# Side-chain chemistry in a minibinder against a DUF4426 protein

This site on a DUF4426 domain-containing protein from Gammaproteobacteria posed a mixed chemical problem. Its extended strands offered backbone groups for hydrogen bonding, its aliphatic and aromatic side chains needed shielding from water, and glutamates lay among them. A 93-residue minibinder had to cover the nonpolar surface without leaving buried polar groups unpaired.

All structures and outcomes here were computed, and none was measured at the bench.

Target sequence: MASNKLLSLCTTLLFCIAVSTTTAFAEQKKSIPGYDVHYMAFSTSMLTPEIAKSYRIQRSKTRAVVTISMLDAETQAASAGLVRGEVRNAVGQLQTLDFQKVQEQEAIYYLATFRFVDEETLKFNIEMGPEKATKLHNIEFSQQLFIE

Starting binder sequence: ELRITQITISGNDVELEFNNGRRARFRSVAYRFRPARDPEDPDKEVYVLTLILFDPRGPSYQVEFVVSPEEAEEVRAALADDHKLVLELSEDQ

Folding the sequences together gives this model.
Amino acid sequence: MASNKLLSLCTTLLFCIAVSTTTAFAEQKKSIPGYDVHYMAFSTSMLTPEIAKSYRIQRSKTRAVVTISMLDAETQAASAGLVRGEVRNAVGQLQTLDFQKVQEQEAIYYLATFRFVDEETLKFNIEMGPEKATKLHNIEFSQQLFIE
Amino acid sequence: ELRITQITISGNDVELEFNNGRRARFRSVAYRFRPARDPEDPDKEVYVLTLILFDPRGPSYQVEFVVSPEEAEEVRAALADDHKLVLELSEDQ
Repeated sequence: MASNKLLSLCTTLLFCIAVSTTTAFAEQKKSIPGYDVHYMAFSTSMLTPEIAKSYRIQRSKTRAVVTISMLDAETQAASAGLVRGEVRNAVGQLQTLDFQKVQEQEAIYYLATFRFVDEETLKFNIEMGPEKATKLHNIEFSQQLFIE
Repeated sequence: ELRITQITISGNDVELEFNNGRRARFRSVAYRFRPARDPEDPDKEVYVLTLILFDPRGPSYQVEFVVSPEEAEEVRAALADDHKLVLELSEDQ
């Protein structure tokens, strides 16, 4: 397998590199009536310092963040919602997730931090629905986390 | 099957181009370089780069790909907003 390389001859600060590699692009989404719920969890040490500061999250090798966003299934517009949940490790130890709402332009994210141990697989149980809902819907997912 | 053919990085601004010609812009909020070995050459070190991308409309995505140590240096500089980097991705064999 040979690498392909593009030369950049730009007088501006522009560089071009050809990469021969396998790429993975993953969508983490579950549907509830009327909405698509996007979720993701990763170590807070992966956050850039500027982003961590803006979210008021302390970067740490022992803490992770879970992000939740709800989009209208027809329009894909971000929707505010009621979000609560918990995370459990393999032996059933539980942490309650305290979500903060972050609004950025048209996007709405719900963020919560929690503690984790290297290589641990965590199970999330999230209840979510629109702000005026009388009943919330449950989504479950798992994520393995690594100390960065 | 939808595949990424190009990644453009300038600080937190990341643009993806796909094999169907569509382009999408994201904000990179997190990244990770994980050292690994090239499966075709175990003596050769590589990095697995993970980018966490936030869509300004709300979805989030993870993109993961392999880079050499030299490519990793260029990506780090682009993420630090030192210059704009265009990565052309190919399915070699």

In the starting model, binder strand 6 paired with the target strand from F15 to V19, and strand 5 paired with target A24 and A26. Strand 3 made backbone hydrogen bonds to target M46 and T48, while several nonpolar binder side chains gathered around target F25. This design served as the first running best.

## Trial 1: N12K + L16A + S90R

With N12K + L16A + S90R, the binder was predicted to bind far more weakly, and the starting design stayed. Binder loop residue 12 traded a glancing contact with target I51 for a salt bridge to E50. On strand 6, R90 kept its backbone bond to target V19, added one to T21 and leaned on A18. However, shortening L16 on strand 2 removed its contact with target F25, and the binder also lost hydrogen bonds to target S69, A107 and Y109. These losses plausibly outweighed the gains, though no substitution was tested alone.

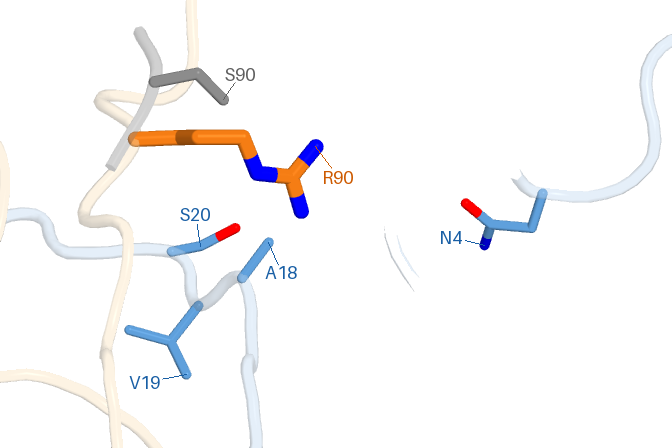
S90R is shown with target N4, A18, V19 and S20, the old side chain in gray, the new one in orange and the target residues in blue. Only one of the repeated predictions is pictured each time, with dashes for its possible hydrogen bonds; a bond that most other predictions lack is treated as absent in the text.

## Trial 2: S90T + D92N

S90T + D92N was predicted to bind more tightly and became the running best. On binder strand 6, T90 extended the backbone pairing from target V19 to T21. In the following loop, D92 had only rested against target S20, whereas N92 hydrogen-bonded to S20 and the T21 backbone and packed against T21. Elsewhere, binder N12 gained a hydrogen bond to target E50, and binder E71 reached target V19. Threonine's preference for strands and asparagine's ability to donate hydrogen bonds may together have secured this end of the pairing.

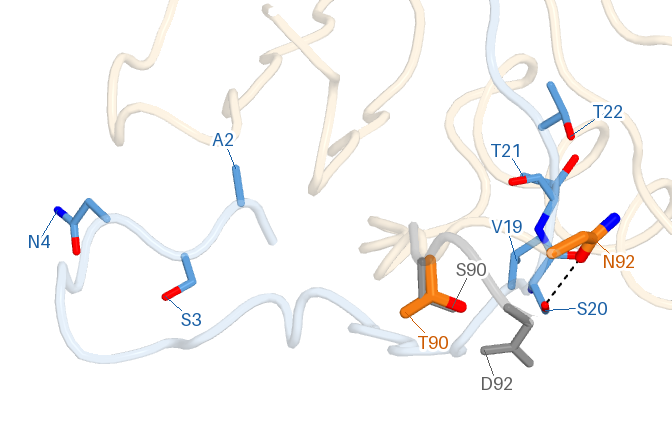
S90T + D92N is shown with target residues including V19, S20, T21 and T22.

## Trial 3: R27F + R57Q + H83Y

The prediction for R27F + R57Q + H83Y was much weaker binding, so the set was dropped. On binder strand 3, F27 still touched target I51 but could not reproduce arginine's salt bridge to E104 or hydrogen bond to Y55. In the binder's loops, Q57 settled against target E106, which R57 had only grazed, and Y83 contacted target T11 in place of L13 and F15. Binder N92 also lost its hydrogen bond to target S20. Both the missing charge pair and the lost nonpolar packing were plausible costs.

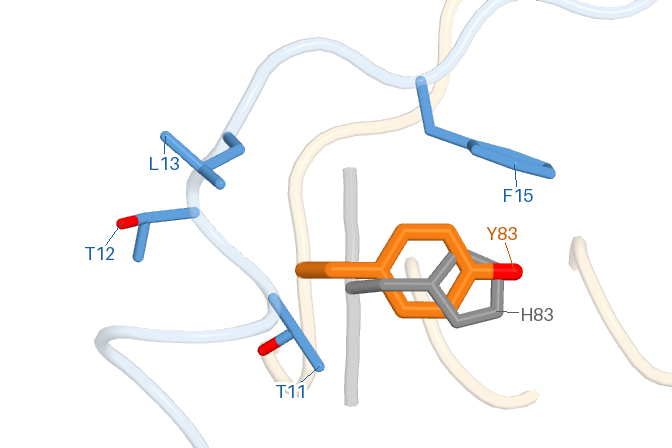
H83Y is shown with target T11, T12, L13 and F15.

## Trial 4: F65Y + E74K

F65Y + E74K was predicted to bind more weakly and was not kept. F65 on binder strand 5 had packed against target T23, but tyrosine only skimmed T21 to T23. In the binder's helix, K74 firmed up a marginal contact with target I17. Meanwhile, binder I4, V66 and E71 lost contacts with target T23, T21 and V19, respectively. The added hydroxyl may have fitted poorly, although its effect could not be separated from the charge reversal.

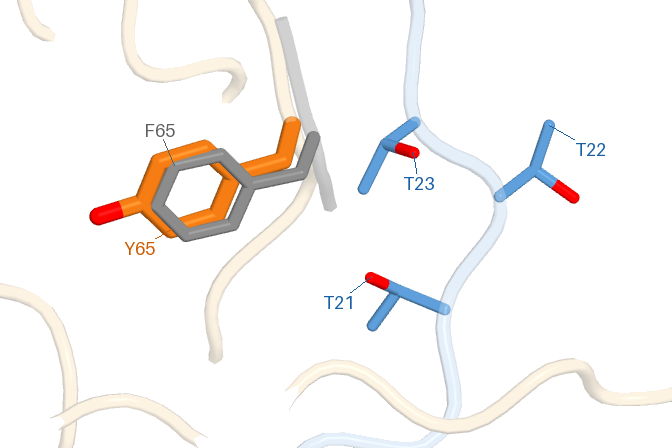
F65Y is shown with target T21, T22 and T23.

## Trial 5: N12P + E64K + L87V

Carrying N12P + E64K + L87V, the design was predicted to bind far more weakly and was discarded. Proline in the binder loop lacked the amide side chain of N12, and the hydrogen bond to target E50 disappeared. K64 on strand 5 preserved the backbone pairing with target A24, and V87 on strand 6 touched target V19 as well as I17. Farther away, the binder lost contacts with target F42, S69 and L71. The local changes did not readily explain so large a decline.

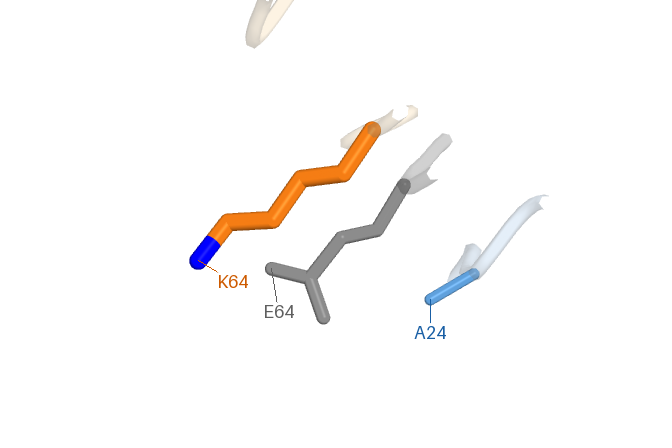
E64K is shown with target A24.

## Trial 6: K44R

K44R alone led to weaker predicted binding, leaving the running best unchanged. Neither side chain at this binder loop position held a lasting contact with the target, and both carried a positive charge. Binder I4 lost its packing with target T23, as did binder E71 with target V19, but the contacts did not reveal why.

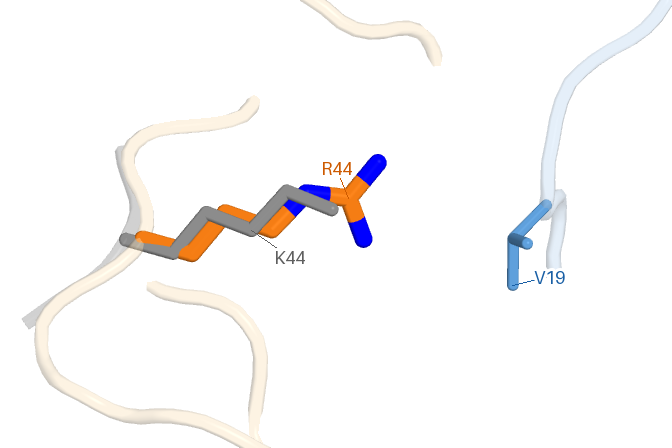
K44R is shown with target V19, the old binder laid onto the new pose.

## Trial 7: P59R

The P59R variant was predicted to bind more tightly and took over as the running best. On binder strand 5, arginine retained proline's packing against target H38 and L71 and added a hydrogen bond to Q76. Nearby, binder R57 now lay against target Q76 and bonded to the backbone of T75 and Q76, while binder D55 and P56 gave up bonds to target Y109 and A107. Arginine probably suited the spot because its aliphatic stem could cover nonpolar surface while its polar tip reached the target loop.

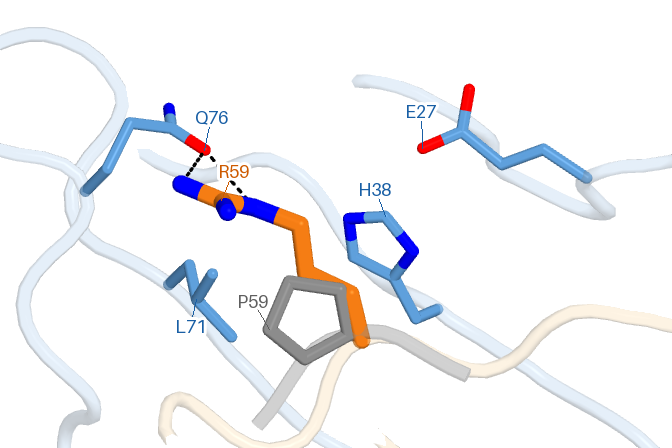
P59R is shown with target E27, H38, L71 and Q76.

## Trial 8: R32Y + S60I + L87N

Weaker binding was predicted for R32Y + S60I + L87N, and it was set aside. Y32 on binder strand 3 still packed against target M46 and E148 but forfeited the salt bridge to E148. On strand 6, polar N87 lost leucine's contact with target I17. On strand 5, I60 reached beyond target M40 to H38, Y39 and T67, with backbone hydrogen bonds to Q28 and H38. The whole binder also shifted, pairing its T5 and I7 with target V19 and I17, which made the loss hard to assign to any one substitution.

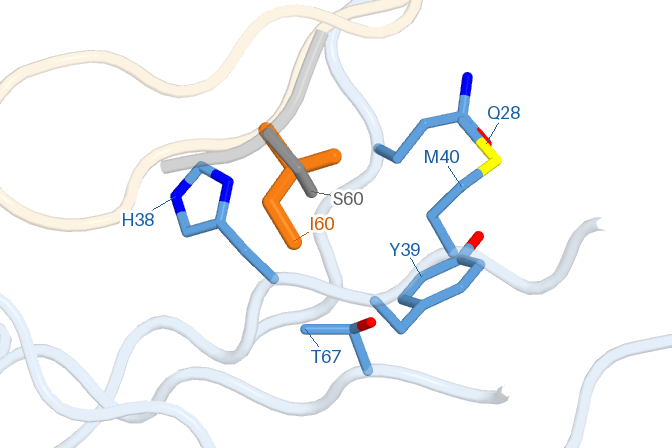
S60I is shown with target Q28, H38, Y39, M40 and T67.

## Trial 9: R57K

R57K left predicted binding about the same and was not adopted in this trial. Lysine in this binder loop stayed against target Q76 but lacked arginine's salt bridge to E106 and its bonds to the T75 and Q76 backbone. Those polar contacts apparently added little, perhaps because water competed for them.

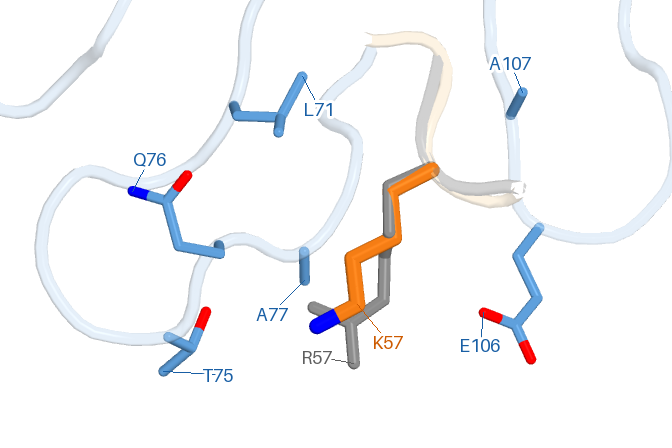
R57K is shown with target residues including T75, Q76 and E106.

## Trial 10: S60N + E88L

With S60N + E88L, the binder was predicted to bind about as tightly as before, so the running best stood. N60 on strand 5 touched target M40, as serine had. L88 on strand 6 moved its side-chain contact from target A18 to C16 and kept the backbone pairing with I17 and V19, suggesting that the main chain mattered most there.

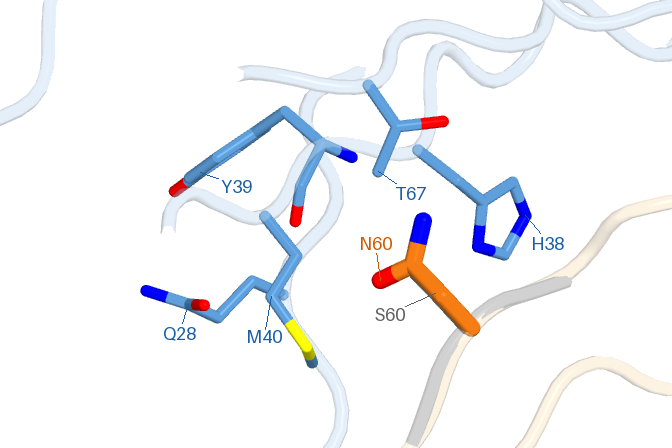
S60N is shown with target Q28, H38, Y39, M40 and T67.

## Trial 11: E71I + D82V

E71I + D82V made no clear difference to predicted binding and was not carried forward. In the binder's helix, I71 covered target I17 and V19, as glutamate had, while loop residue 82 lost a faint contact with target L13. Binder E74 gained packing against target I17 as binder L87 lost it, and binder R57 lost its salt bridge to target E106. Extra hydrophobicity seemed only to redistribute contacts.

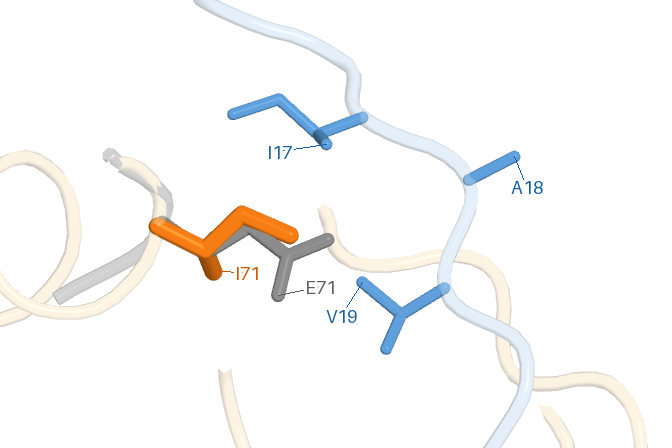
E71I is shown with target I17, A18 and V19.

## Trial 12: R57K + S60P + V66T

Together, R57K + S60P + V66T gave a design predicted to bind more tightly, which became the running best. On binder strand 5, P60 spread from target M40 onto H38, Y39 and T67, and T66 kept valine's backbone bond to target T21. Loop residue K57 held target Q76 but released T75 and E106. Elsewhere, the binder regained its backbone bond to target A107 and added packing against M40 and M46, while binder N12, G58 and R59 lost hydrogen bonds to target E50, S69 and Q76.

Since R57K alone had been neutral and position 66 kept the same contact, proline's compact, rigid ring was the likeliest contributor, though it was never tested separately.

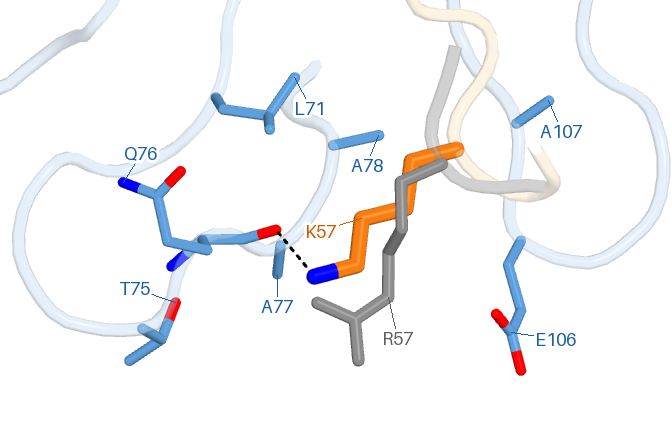
R57K is shown with target residues including T75, Q76, E106 and A107.

## Trial 13: R27K + P56S

Predicted binding held steady under R27K + P56S, and neither substitution was kept. K27 on binder strand 3 preserved the salt bridge to target E104 but not arginine's hydrogen bond to Y109. Loop residue S56 made the same backbone bond to target A107 as proline. Alongside the earlier phenylalanine variant, this suggested that positive charge was the useful feature at position 27.

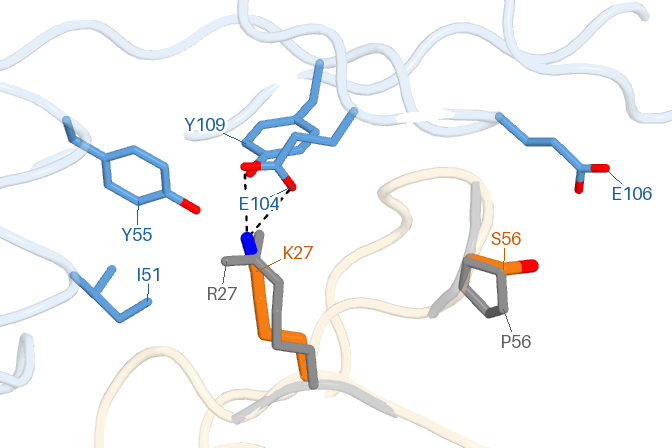
R27K + P56S is shown with target I51, Y55, E104, E106 and Y109.

## Trial 14: E40N

The E40N variant was predicted to bind much like the running best and did not replace it. This binder loop position had no stable target contact before or after, so removing its charge presumably had little to act on.

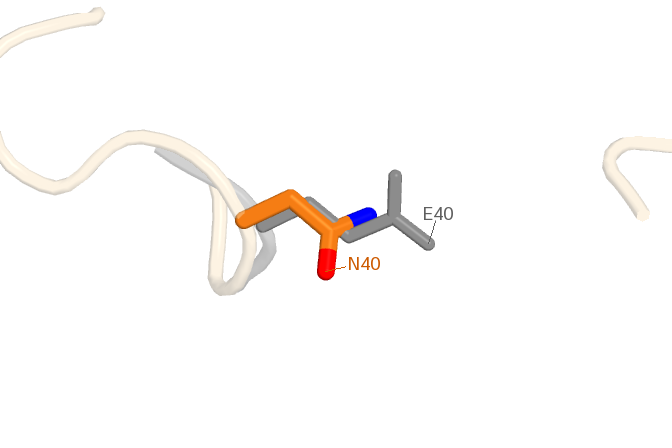
E40N is shown with no target residue close enough to be drawn.

## Trial 15: Y31V

After Y31V, predicted binding was essentially unchanged, and tyrosine stayed. Valine on binder strand 3 kept the backbone bond to target M46 but lost the ring's contact with T48, which therefore appeared dispensable.

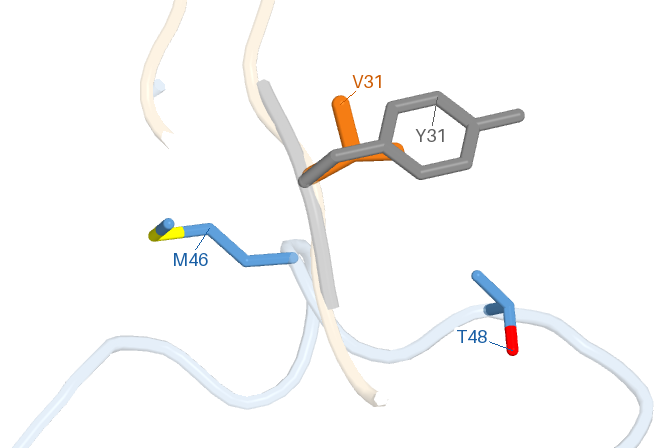
Y31V is shown with target M46 and T48.

## The final design: R57K + P59R + S60P + V66T + S90T + D92N

The overall best was the design from trial 12, which also carried the substitutions from trials 2 and 7. It was predicted to bind far more tightly than the starting design, and its interface was modelled with confidence.

Final binder sequence: ELRITQITISGNDVELEFNNGRRARFRSVAYRFRPARDPEDPDKEVYVLTLILFDPKGRPYQVEFTVSPEEAEEVRAALADDHKLVLELTENQ

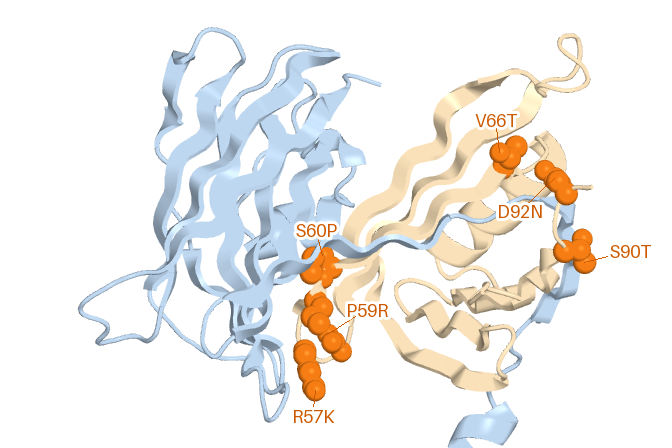
The whole final complex is shown with the target in pale blue, the binder in pale orange and the side chains that differ from the start as orange spheres.

## What this target wants from a binder

The predictions favored extensive backbone pairing: binder positions 84, 86, 88 and 90 along target L13 to T21, positions 62 and 64 with target A26 and A24, and positions 29 and 31 with target T48 and M46. Nonpolar side chains supported this framework, with binder I4, L16, F18, Y61 and V63 around target F25, and binder I52 against target M40, F42 and M46.

They also favored arginine at binder position 59, the only gain traced to a single substitution. Combined changes pointed to proline at 60, threonine at 90 with asparagine at 92, and a positive charge at 27 facing target E104 and perhaps at 32 facing target E148.

The changes to avoid, mostly inferred from combinations, were shrinking binder L16, removing those positive charges, making F65 or L87 more polar, and moving position 83 off target L13 and F15. Extra hydrophobicity at binder positions 71, 82 and 88 brought no predicted benefit.